The site on recombination endonuclease VII posed a problem of mixed chemistry. Its helices exposed leucines, a methionine and aromatic rings, interspersed with arginines and lysines and bordered by polar loops. A binder had to cover the greasy surface without leaving the neighbouring charges buried and unpaired. Every structure and outcome here was computed, with no affinity measurements behind them.

Target sequence: MDKKEKKRLYDLEYRKRKEVIEREKRRKQSNEYKEQNKQILQKRRVKNHRNVKYNEWKKIGIKWDINHQDPYQMYLDNDKCSICNNDYKSGSDKQLDHDHLSGHIRGFVCRSCNSKMARYDNLRIRLCLDLHRYFHSK

The starting design was an 84-residue helical minibinder: MSEEDKELFIEIIERIRELVEEGKTPDEILDALQEEYGERAYDVFAGLLAISEEDYRFLVKIFVLEIKNGDYEGVMKEAESLFS

Co-folded model of the target and the binder:
């Protein structure tokens, strides 16, 4: 094999490897772009959902400046009803519970337990009244 | 309600607070109350509120939530203001 033939084979193999390398670079850059766009869209969805939840909670009287924890993070972290410990049946099954007078968040509860909360607020009031009557009857 | 019942009720509420600070779950706290006080814990709440055992267990869980995340001091201030 003469010098020209050896050089030709070397250049051909070099070009072939270079083409493979360049194809892999383009493929990785495309995947990185797709992943970046996916992450941007996911962050936007979380921000939108956070804003929806804050607007809902604002309507029911939550006071942000007196709560020690971020209510949206508390929502995301809560997997089970705080009262019955059952899994939530859906996202709409997870309800925020709060003290109506103070605006403090007590936690997150399922719809079934949430429907009972007014009765327990009444029991709390009855307890206070019964203790008051007891002390004044002495 | 006797003075003993009032004292026991306050003791139970403070015990619940201690168990919350130890990181106990609501069900673990109910089990601890049963172990430490037996039926007396339920009997005090039933005597004060005329409630079933199911309602007692639910109410204790609400007190746990109030202490952990809510307005525990507001609850105690309400109770204290009734005695002044």
């Amino acid at each position: 094999m003469d010098k020209k033939e050896k050089k030709r084979l070397y250049d051909l193999e070099y070009r072939k490897r270079k083409e493979v390398i360049e194809r892999e670079k383009r493929r990785k850059q495309s995947n990185e772009y797709k992943e970046q766009n996916k992450q941007i869209l996911q962050k936007r969805r979380v921000k939108n959902h956070r804003n929806v939840k804050y607007n809902e909670w604002k309507k029911i009287g939550i006071k942000w400046d007196i709560n020690h924890q971020d209510p949206y993070q508390m929502y995301l972290d809560n997997d089970k009803c705080s009262i019955c410990n059952n899994d939530y049946k859906s996202g709409s099954d997870k309800q925020l519970d709060h003290d109506h007078l103070s605006g403090h968040i007590r936690g997150f509860v399922c719809r079934s337990c949430n429907s009972k909360m007014a009765r327990y607020d009444n029991l709390r009031i009855r307890l206070c009244l019964d203790l008051h009557r007891y002390f004044h009857s002495k | 309600m006797s003075e003993e019942d009032k004292e026991l009720f306050i003791e139970i509420i403070e015990r619940i607070r201690e168990l919350v600070e130890e990181g106990k779950t609501p069900d673990e706290i109910l089990d601890a109350l049963q172990e430490e006080y037996g039926e007396r814990a339920y009997d005090v709440f039933a005597g004060l509120l005329a409630i079933s055992e199911e309602d007692y267990r639910f109410l204790v869980k609400i007190f746990v939530l109030e202490i952990k995340n809510g307005d525990y001091e507001g609850v105690m201030k309400e109770a204290e203001s009734l005695f002044s």

All substitutions were in the binder, and each step was made on the running best and compared with it.

## Step 1

L49V/E54D/L65S altered two contacting leucines. L49 lay against the target's L123, R126 and L127, and L65 against its S82 and I83, while E54 only grazed its K116 and Y120. Against the running best, predicted binding was weaker. No reliable complex emerged, but shortening both leucines plausibly removed useful nonpolar surface.

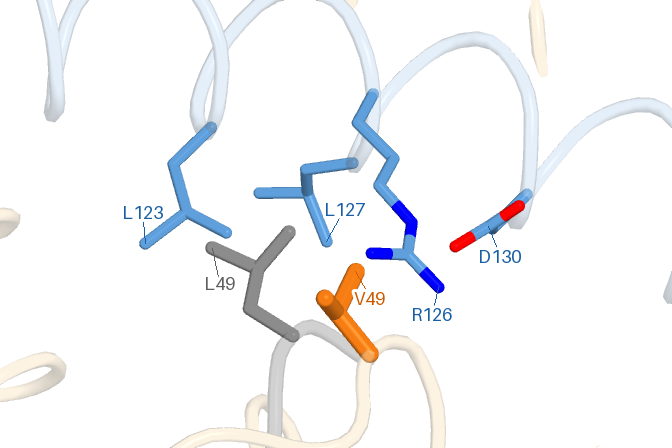
L49V near the target's L123, R126, L127 and D130, with the old side chain gray, the new one orange and target residues blue. Only one of the repeated predictions is pictured each time, with dashes for its possible hydrogen bonds; the text counts only contacts that most of the models share.

## Step 2

Before E3M/D55H/K61M, E3 paired with the target's K138, D55 engaged its R119 and Y120, and K61 hydrogen-bonded to its I83 backbone. With these changes, binding would probably be severely compromised. The binder could not be placed with confidence; giving up both salt bridges and a hydrogen-bond donor may have been too much.

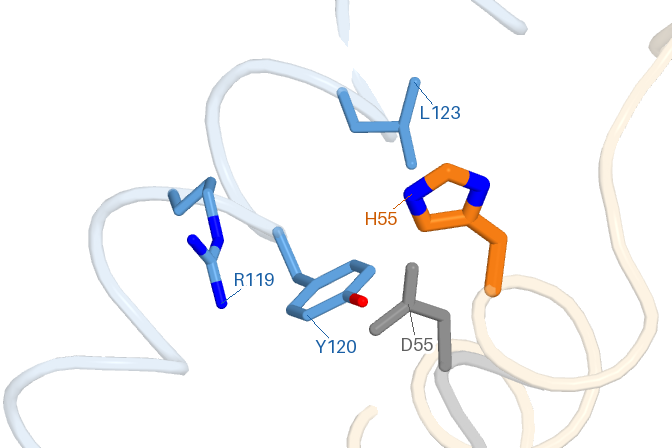
D55H with the target's R119, Y120 and L123.

## Step 3

Next came E66M/L82M/F83V. E66 formed a salt bridge with the target's R106, though close to its like-charged D99. In helix 5, L82 brushed the target's L129 and F83 had no stable partner. The computed outcome was a steep decline, with no trustworthy pose. Methionine could not replace the ion pair, and a smaller residue at 83 may also have disturbed the binder's own packing.

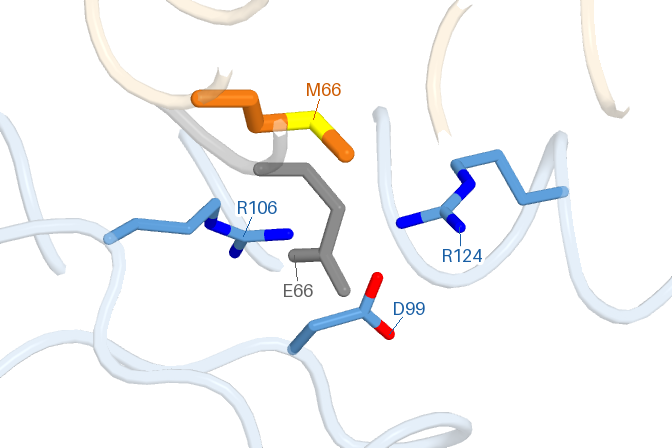
E66M with the target's D99, R106 and R124.

## Step 4

L49F/I62L/E78M enlarged L49, on the target's L123 and L127, and reshaped I62, on its M117 and Y120; E78 made no lasting contact. The variant was predicted to be less able to bind, and its placement was uncertain. Both contact positions stayed hydrophobic, so shape may have been the difficulty.

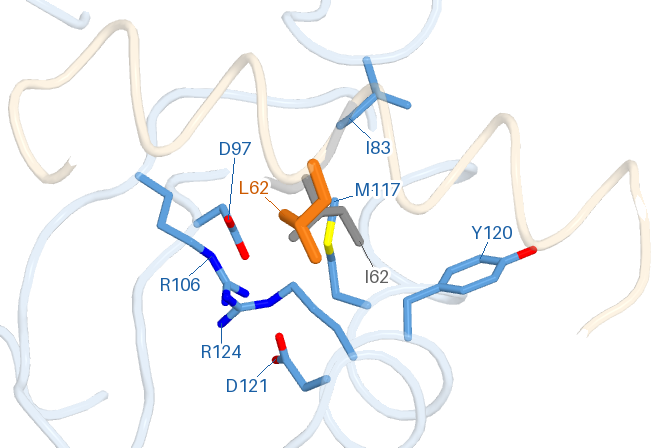
I62L among target residues including M117, Y120 and R124.

## Step 5

I51A/E66W/L82T trimmed I51, which rested on the target's L123, replaced the acid paired with its R106, and changed the peripheral L82. Modelled binding was far weaker than for the running best, and no convincing pose was found. A bulky indole may have suited the charged surroundings of position 66 poorly, though the other substitutions could have contributed.

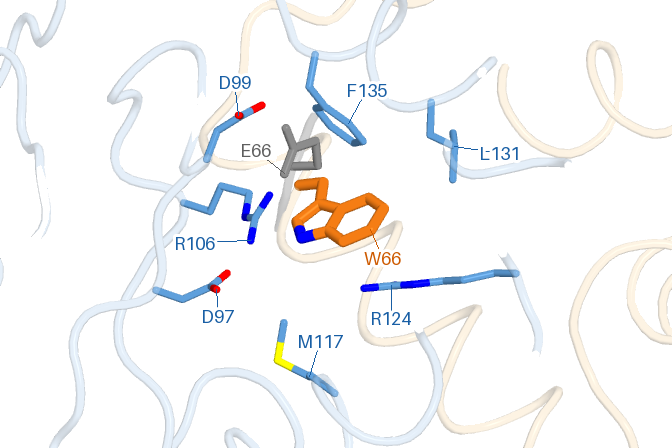
E66W near the target's D97, D99, R106 and R124.

## Step 6

D55I/F58V/L65W ran along helix 4. D55 held the target's R119, L65 met its S82 and I83, and F58 nestled among its I83, C113, K116, M117 and Y120. Binding would be expected to suffer badly. The docking was unresolved, but valine could hardly fill the space of a phenyl ring, and isoleucine offered the arginine no charge.

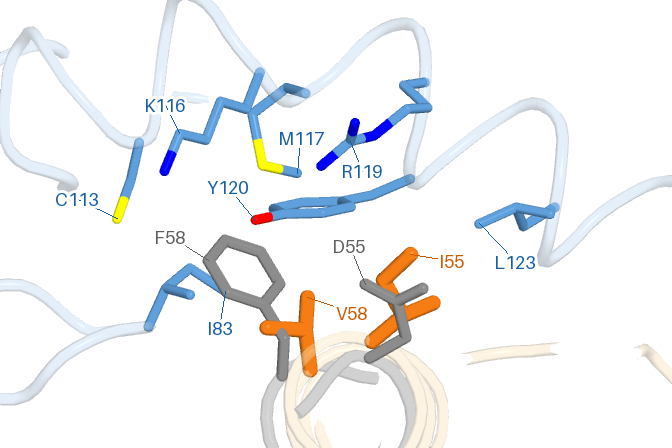
F58V and D55I with the target's I83, C113, K116, M117, R119 and Y120.

## Step 7

K6E/D55E/F58Y reversed a charge with no steady target partner, lengthened the acid facing the target's R119, and added a hydroxyl to the ring beside its C113 and M117. The predicted result was a decline, without a dependable pose. Burying a hydroxyl can be costly, but its effect could not be separated from the others.

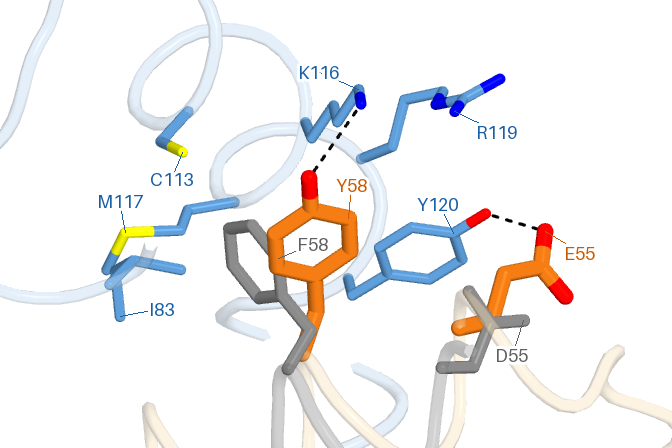
F58Y and D55E with the target's I83, C113, K116, M117, R119 and Y120.

## Step 8

In K6Y/L59F/I62A, K6 had been free of the target, L59 had touched its Y120, and I62 its M117 and Y120. This variant was predicted to be better able to bind, and became the running best.

Y6 now lay on the target's L131 and Y134, F59 reached its L123 as well as Y120, and A62 kept both of isoleucine's partners. The binder's E66 gained a hydrogen bond to the target's Y120, while those from D55 and K61 disappeared. The rings probably added coverage and alanine may have allowed closer seating, though no substitution could be credited alone.

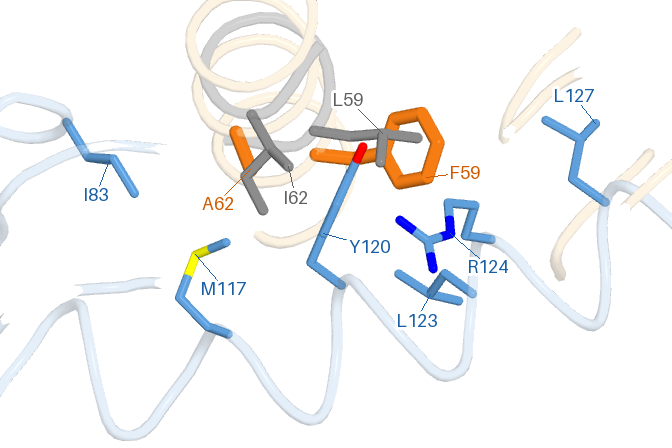
I62A and L59F with the target's M117, Y120, L123, R124 and L127.

## Step 9

E78W/A79I/F83L remodelled helix 5. By now E78 skimmed the target's L101, A79 touched its C128, and F83 its C128, L129 and H132. Relative to the running best, predicted binding was stronger, and all three were kept.

W78 settled on the target's C128 and L131, whereas I79 and L83 had no steady contacts in this model. The binder's Y6 gained the target's F135, F59 gained its L127, and the S81 backbone bonded to its H136, although L49 and V75 each lost some packing. Helix 5 seemed to have shifted, perhaps because tryptophan suited this nonpolar patch better than glutamate.

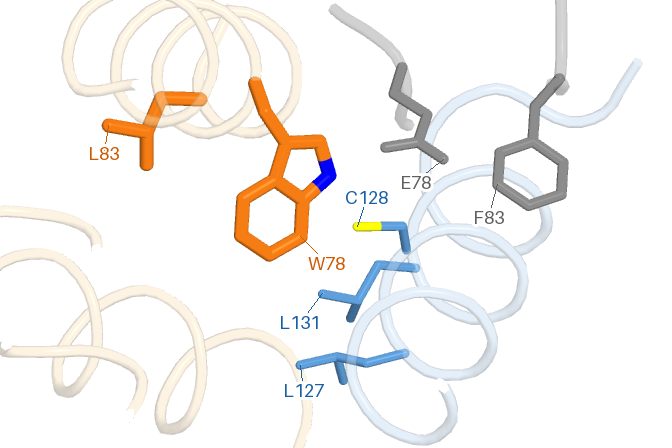
F83L and E78W with the target's L127, C128 and L131, the old binder superposed on the new pose.

## Step 10

L49A/F58Y/L82I involved three packing residues: L49 on the target's L123 and L127, F58 among its I83, C113, K116 and M117, and L82 on its L131. Binding would probably be greatly compromised, and no credible complex was obtained. Tyrosine at 58 had again accompanied a loss, though cutting L49 back to a methyl group was an equally reasonable suspect.

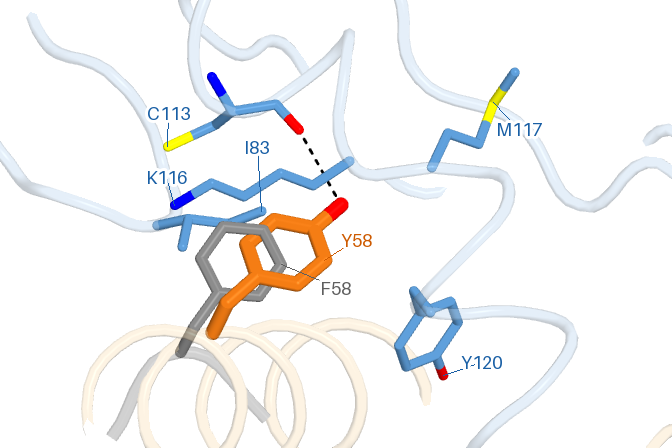
F58Y with the target's I83, C113, K116, M117 and Y120.

## Step 11

D55E was made alone, at the acid paired with the target's R119. The computed outcome was an improvement, and E55 was carried forward. The same salt bridge remained, so the contacts did not explain the gain; an extra methylene may have eased the geometry, and glutamate generally favors helices more than aspartate. This suggested that step 7 had suffered from its other substitutions, although the background differed.

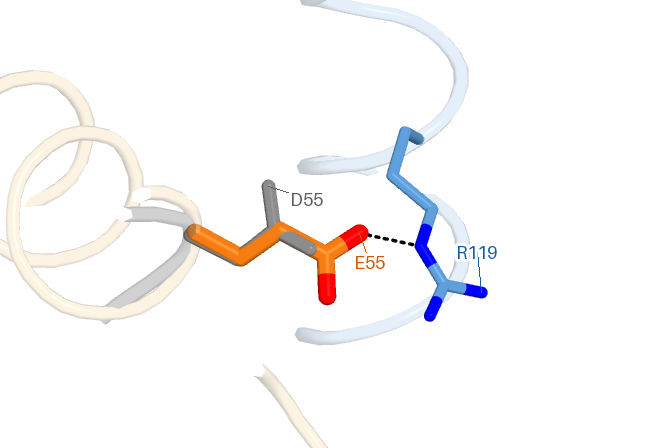
D55E with the target's R119.

## Step 12

E3G/E55Q/G70V removed the acids paired with the target's K138 and R119, and gave a side chain to G70, which skirted its H104, I105 and R106. The binder was predicted to be less able to bind.

G3 nearly lost touch with the target's Y134, and Q55 kept only a neutral hydrogen bond to its R119. V70 packed against its H104 and R106, and W78 traded its L131 for L101, while F59 left its L127. The new packing apparently did not repay the lost ion pairs and hydrophobic contacts.

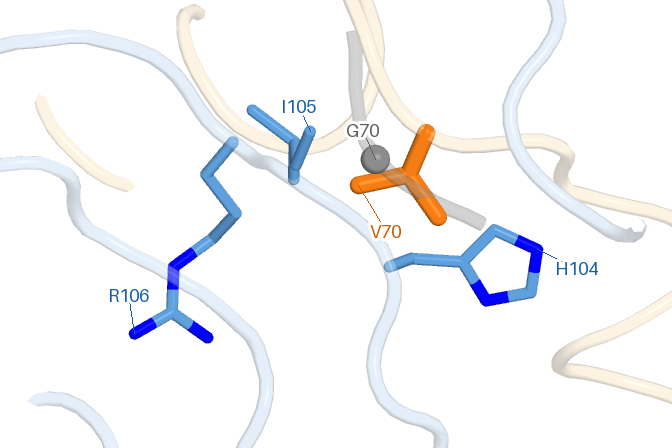
G70V with the target's H104, I105 and R106.

## Step 13

Before F59I/L65Q/N69V, F59 spanned the target's Y120, L123, R124 and L127, and L65 lay on its S82, R106 and G107. N69 touched its M74 and hydrogen-bonded to its Q69 and R106 backbone. Compared with the running best, modelled binding was much weaker.

I59 reached only the target's Y120 and L123, and V69 lost both hydrogen bonds. Q65 picked up one to the R106 backbone, which seemingly could not offset the reduced coverage and the loss of asparagine's amide.

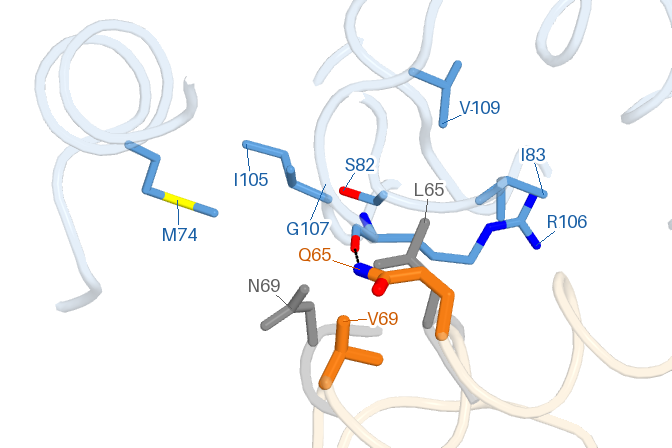
L65Q and N69V near the target's M74, S82, I83, R106 and G107.

## Step 14

E3M/A62Y/G70Y replaced E3, which met the target's Y134 and K138, and put rings at A62, against its M117 and Y120, and G70, beside its H104. Binding would likely be badly impaired. No pose could be trusted, but crowding at either formerly small residue was possible, on top of the lost salt bridge.

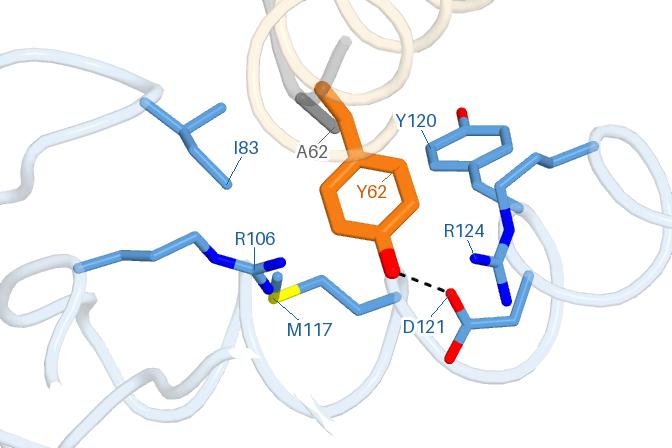
A62Y among the target's R106, M117, Y120, D121 and R124.

## Step 15

E3F/A62Y/L82I changed the same E3 and A62, together with L82, then on the target's L131 and F135. The prediction was a decline.

F3 packed on the target's Y134 and F135 but could not pair with its K138, and I82 kept leucine's partners. Y62 made extensive contacts, including hydrogen bonds to the target's R106 and D121. However, the binder's E66 lost its bond to the target's Y120, and I51 left its L123. The tyrosine may have made room for itself at its neighbours' expense.

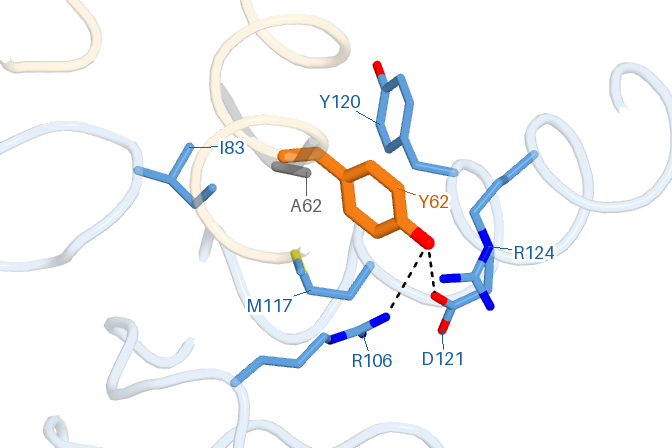
A62Y with the target's R106, M117, Y120, D121 and R124.

## Step 16

A50P/F58S/E66L affected A50, at the fringe near the target's R119 and R126; F58, in the pocket by its M117; and E66, by then bonded to its R106, R124 and Y120. The variant was predicted to be far less able to bind, and lacked a reliable pose. Serine would leave the pocket largely empty, and leucine could replace none of the glutamate's polar bonds.

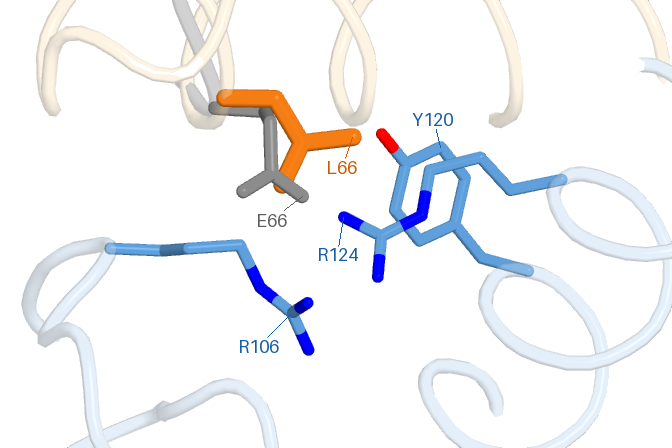
E66L with the target's R106, Y120 and R124, the variant superposed on the earlier design's pose.

## Step 17

In Y6R/F9Y/A62I, Y6 had covered the target's L131 and Y134, F9 its L127 and L131, and A62 its M117 and Y120. Predicted binding was far weaker than for the running best, with the placement unresolved. A charge and a hydroxyl probably suited the leucine patch poorly, and isoleucine, though originally present at 62, may no longer have fitted alongside F59.

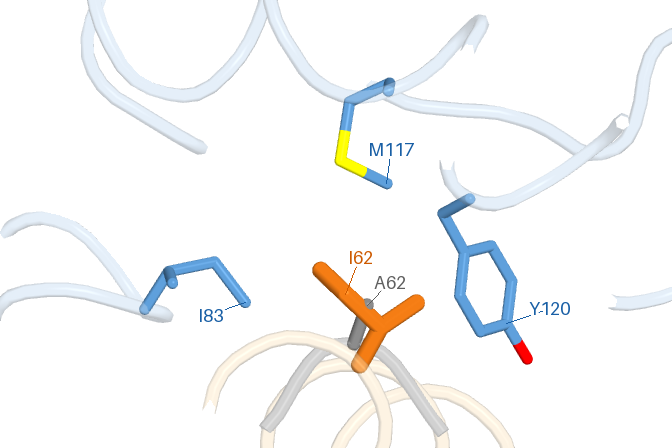
A62I with the target's I83, M117 and Y120.

## Step 18

F9L/A50D/E55D reduced the ring on the target's L127 and L131, added an acid at the fringe near its R119 and R126, and shortened the partner of R119. Binding would probably be about unchanged, so the running best stayed.

L9 held only the target's L131, D50 found no partner, and D55 kept the salt bridge. The binder's L48 gained the target's D130 and L131, and L49 regained its R126, perhaps offsetting the return to aspartate.

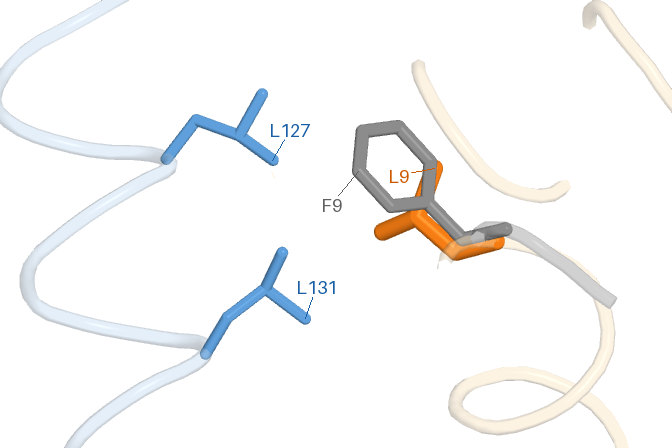
F9L with the target's L127 and L131.

## Step 19

F9L/D43N/G70H combined the same change over the target's L127 and L131 with substitutions at D43, which had no stable contact, and G70, at the edge of its H104. The computed outcome was an improvement, and all three were retained.

L9 kept both leucines, H70 packed on the target's H104, and N43 remained uninvolved. The binder's E7 gained packing and a hydrogen bond with the target's Y134, and Y6 moved from its L131 to D130. E66 lost its salt bridge to the target's R106, and D71 left its H104. A resettling of helix 1 or the new histidine contact may have helped; neither was isolated.

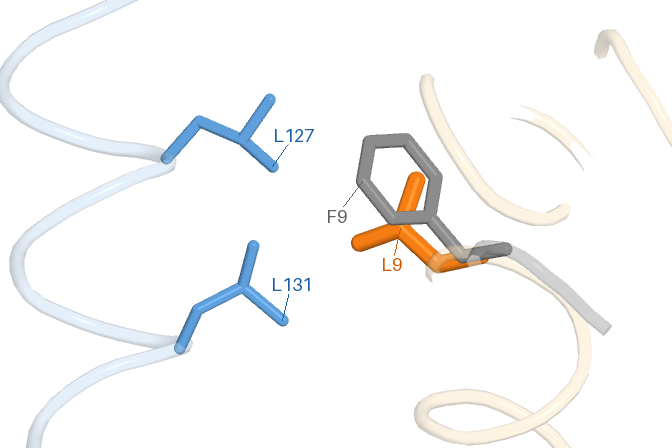
F9L with the target's L127 and L131.

## What the target asked of a binder

The design from step 19 was the best overall, with a confidently modelled interface and predicted binding far better than the start: MSEEDYELLIEIIERIRELVEEGKTPDEILDALQEEYGERAYNVFAGLLAISEEEYRFFVKAFVLEIKNHDYEGVMKWIESLLS

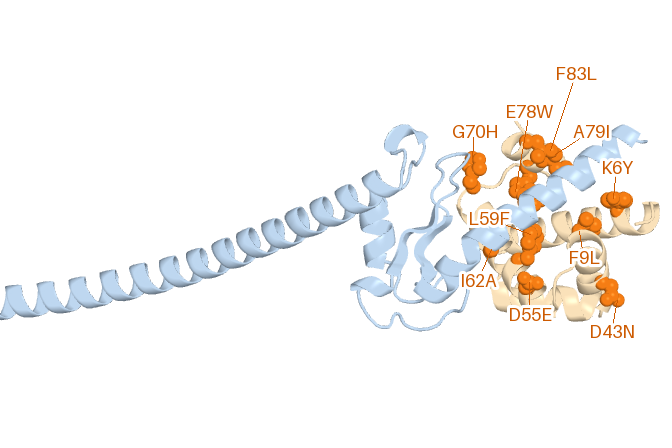
The final complex, with the target pale blue, the binder pale orange and side chains differing from the start as orange spheres.

The predictions favored broad nonpolar coverage of the target's helical face from L123 to F135. The binder supplied it through Y6, L9 and I10, through L48, L49 and I51, and through W78, I79, L82 and L83, although the helix 5 contacts varied between models. On helix 4, the favored arrangement was phenylalanine at 58 among the target's I83, C113, K116 and M117, another at 59 across its Y120 to L127, a small alanine at 62, and leucine at 65.

Around that surface, the predictions favored polar partners: an acid at 55, preferably glutamate, for the target's R119; E66 for its R124 and Y120; N69 for its R106 backbone; and an acid on helix 1, finally E7, for its K138.

They argued against removing the acids at 3, 55 or 66, replacing L49, F58 or L65, and enlarging A62. Those warnings all came from combined substitutions, and only D55E was tested alone, so they were better evidence for the overall pattern than for any one residue.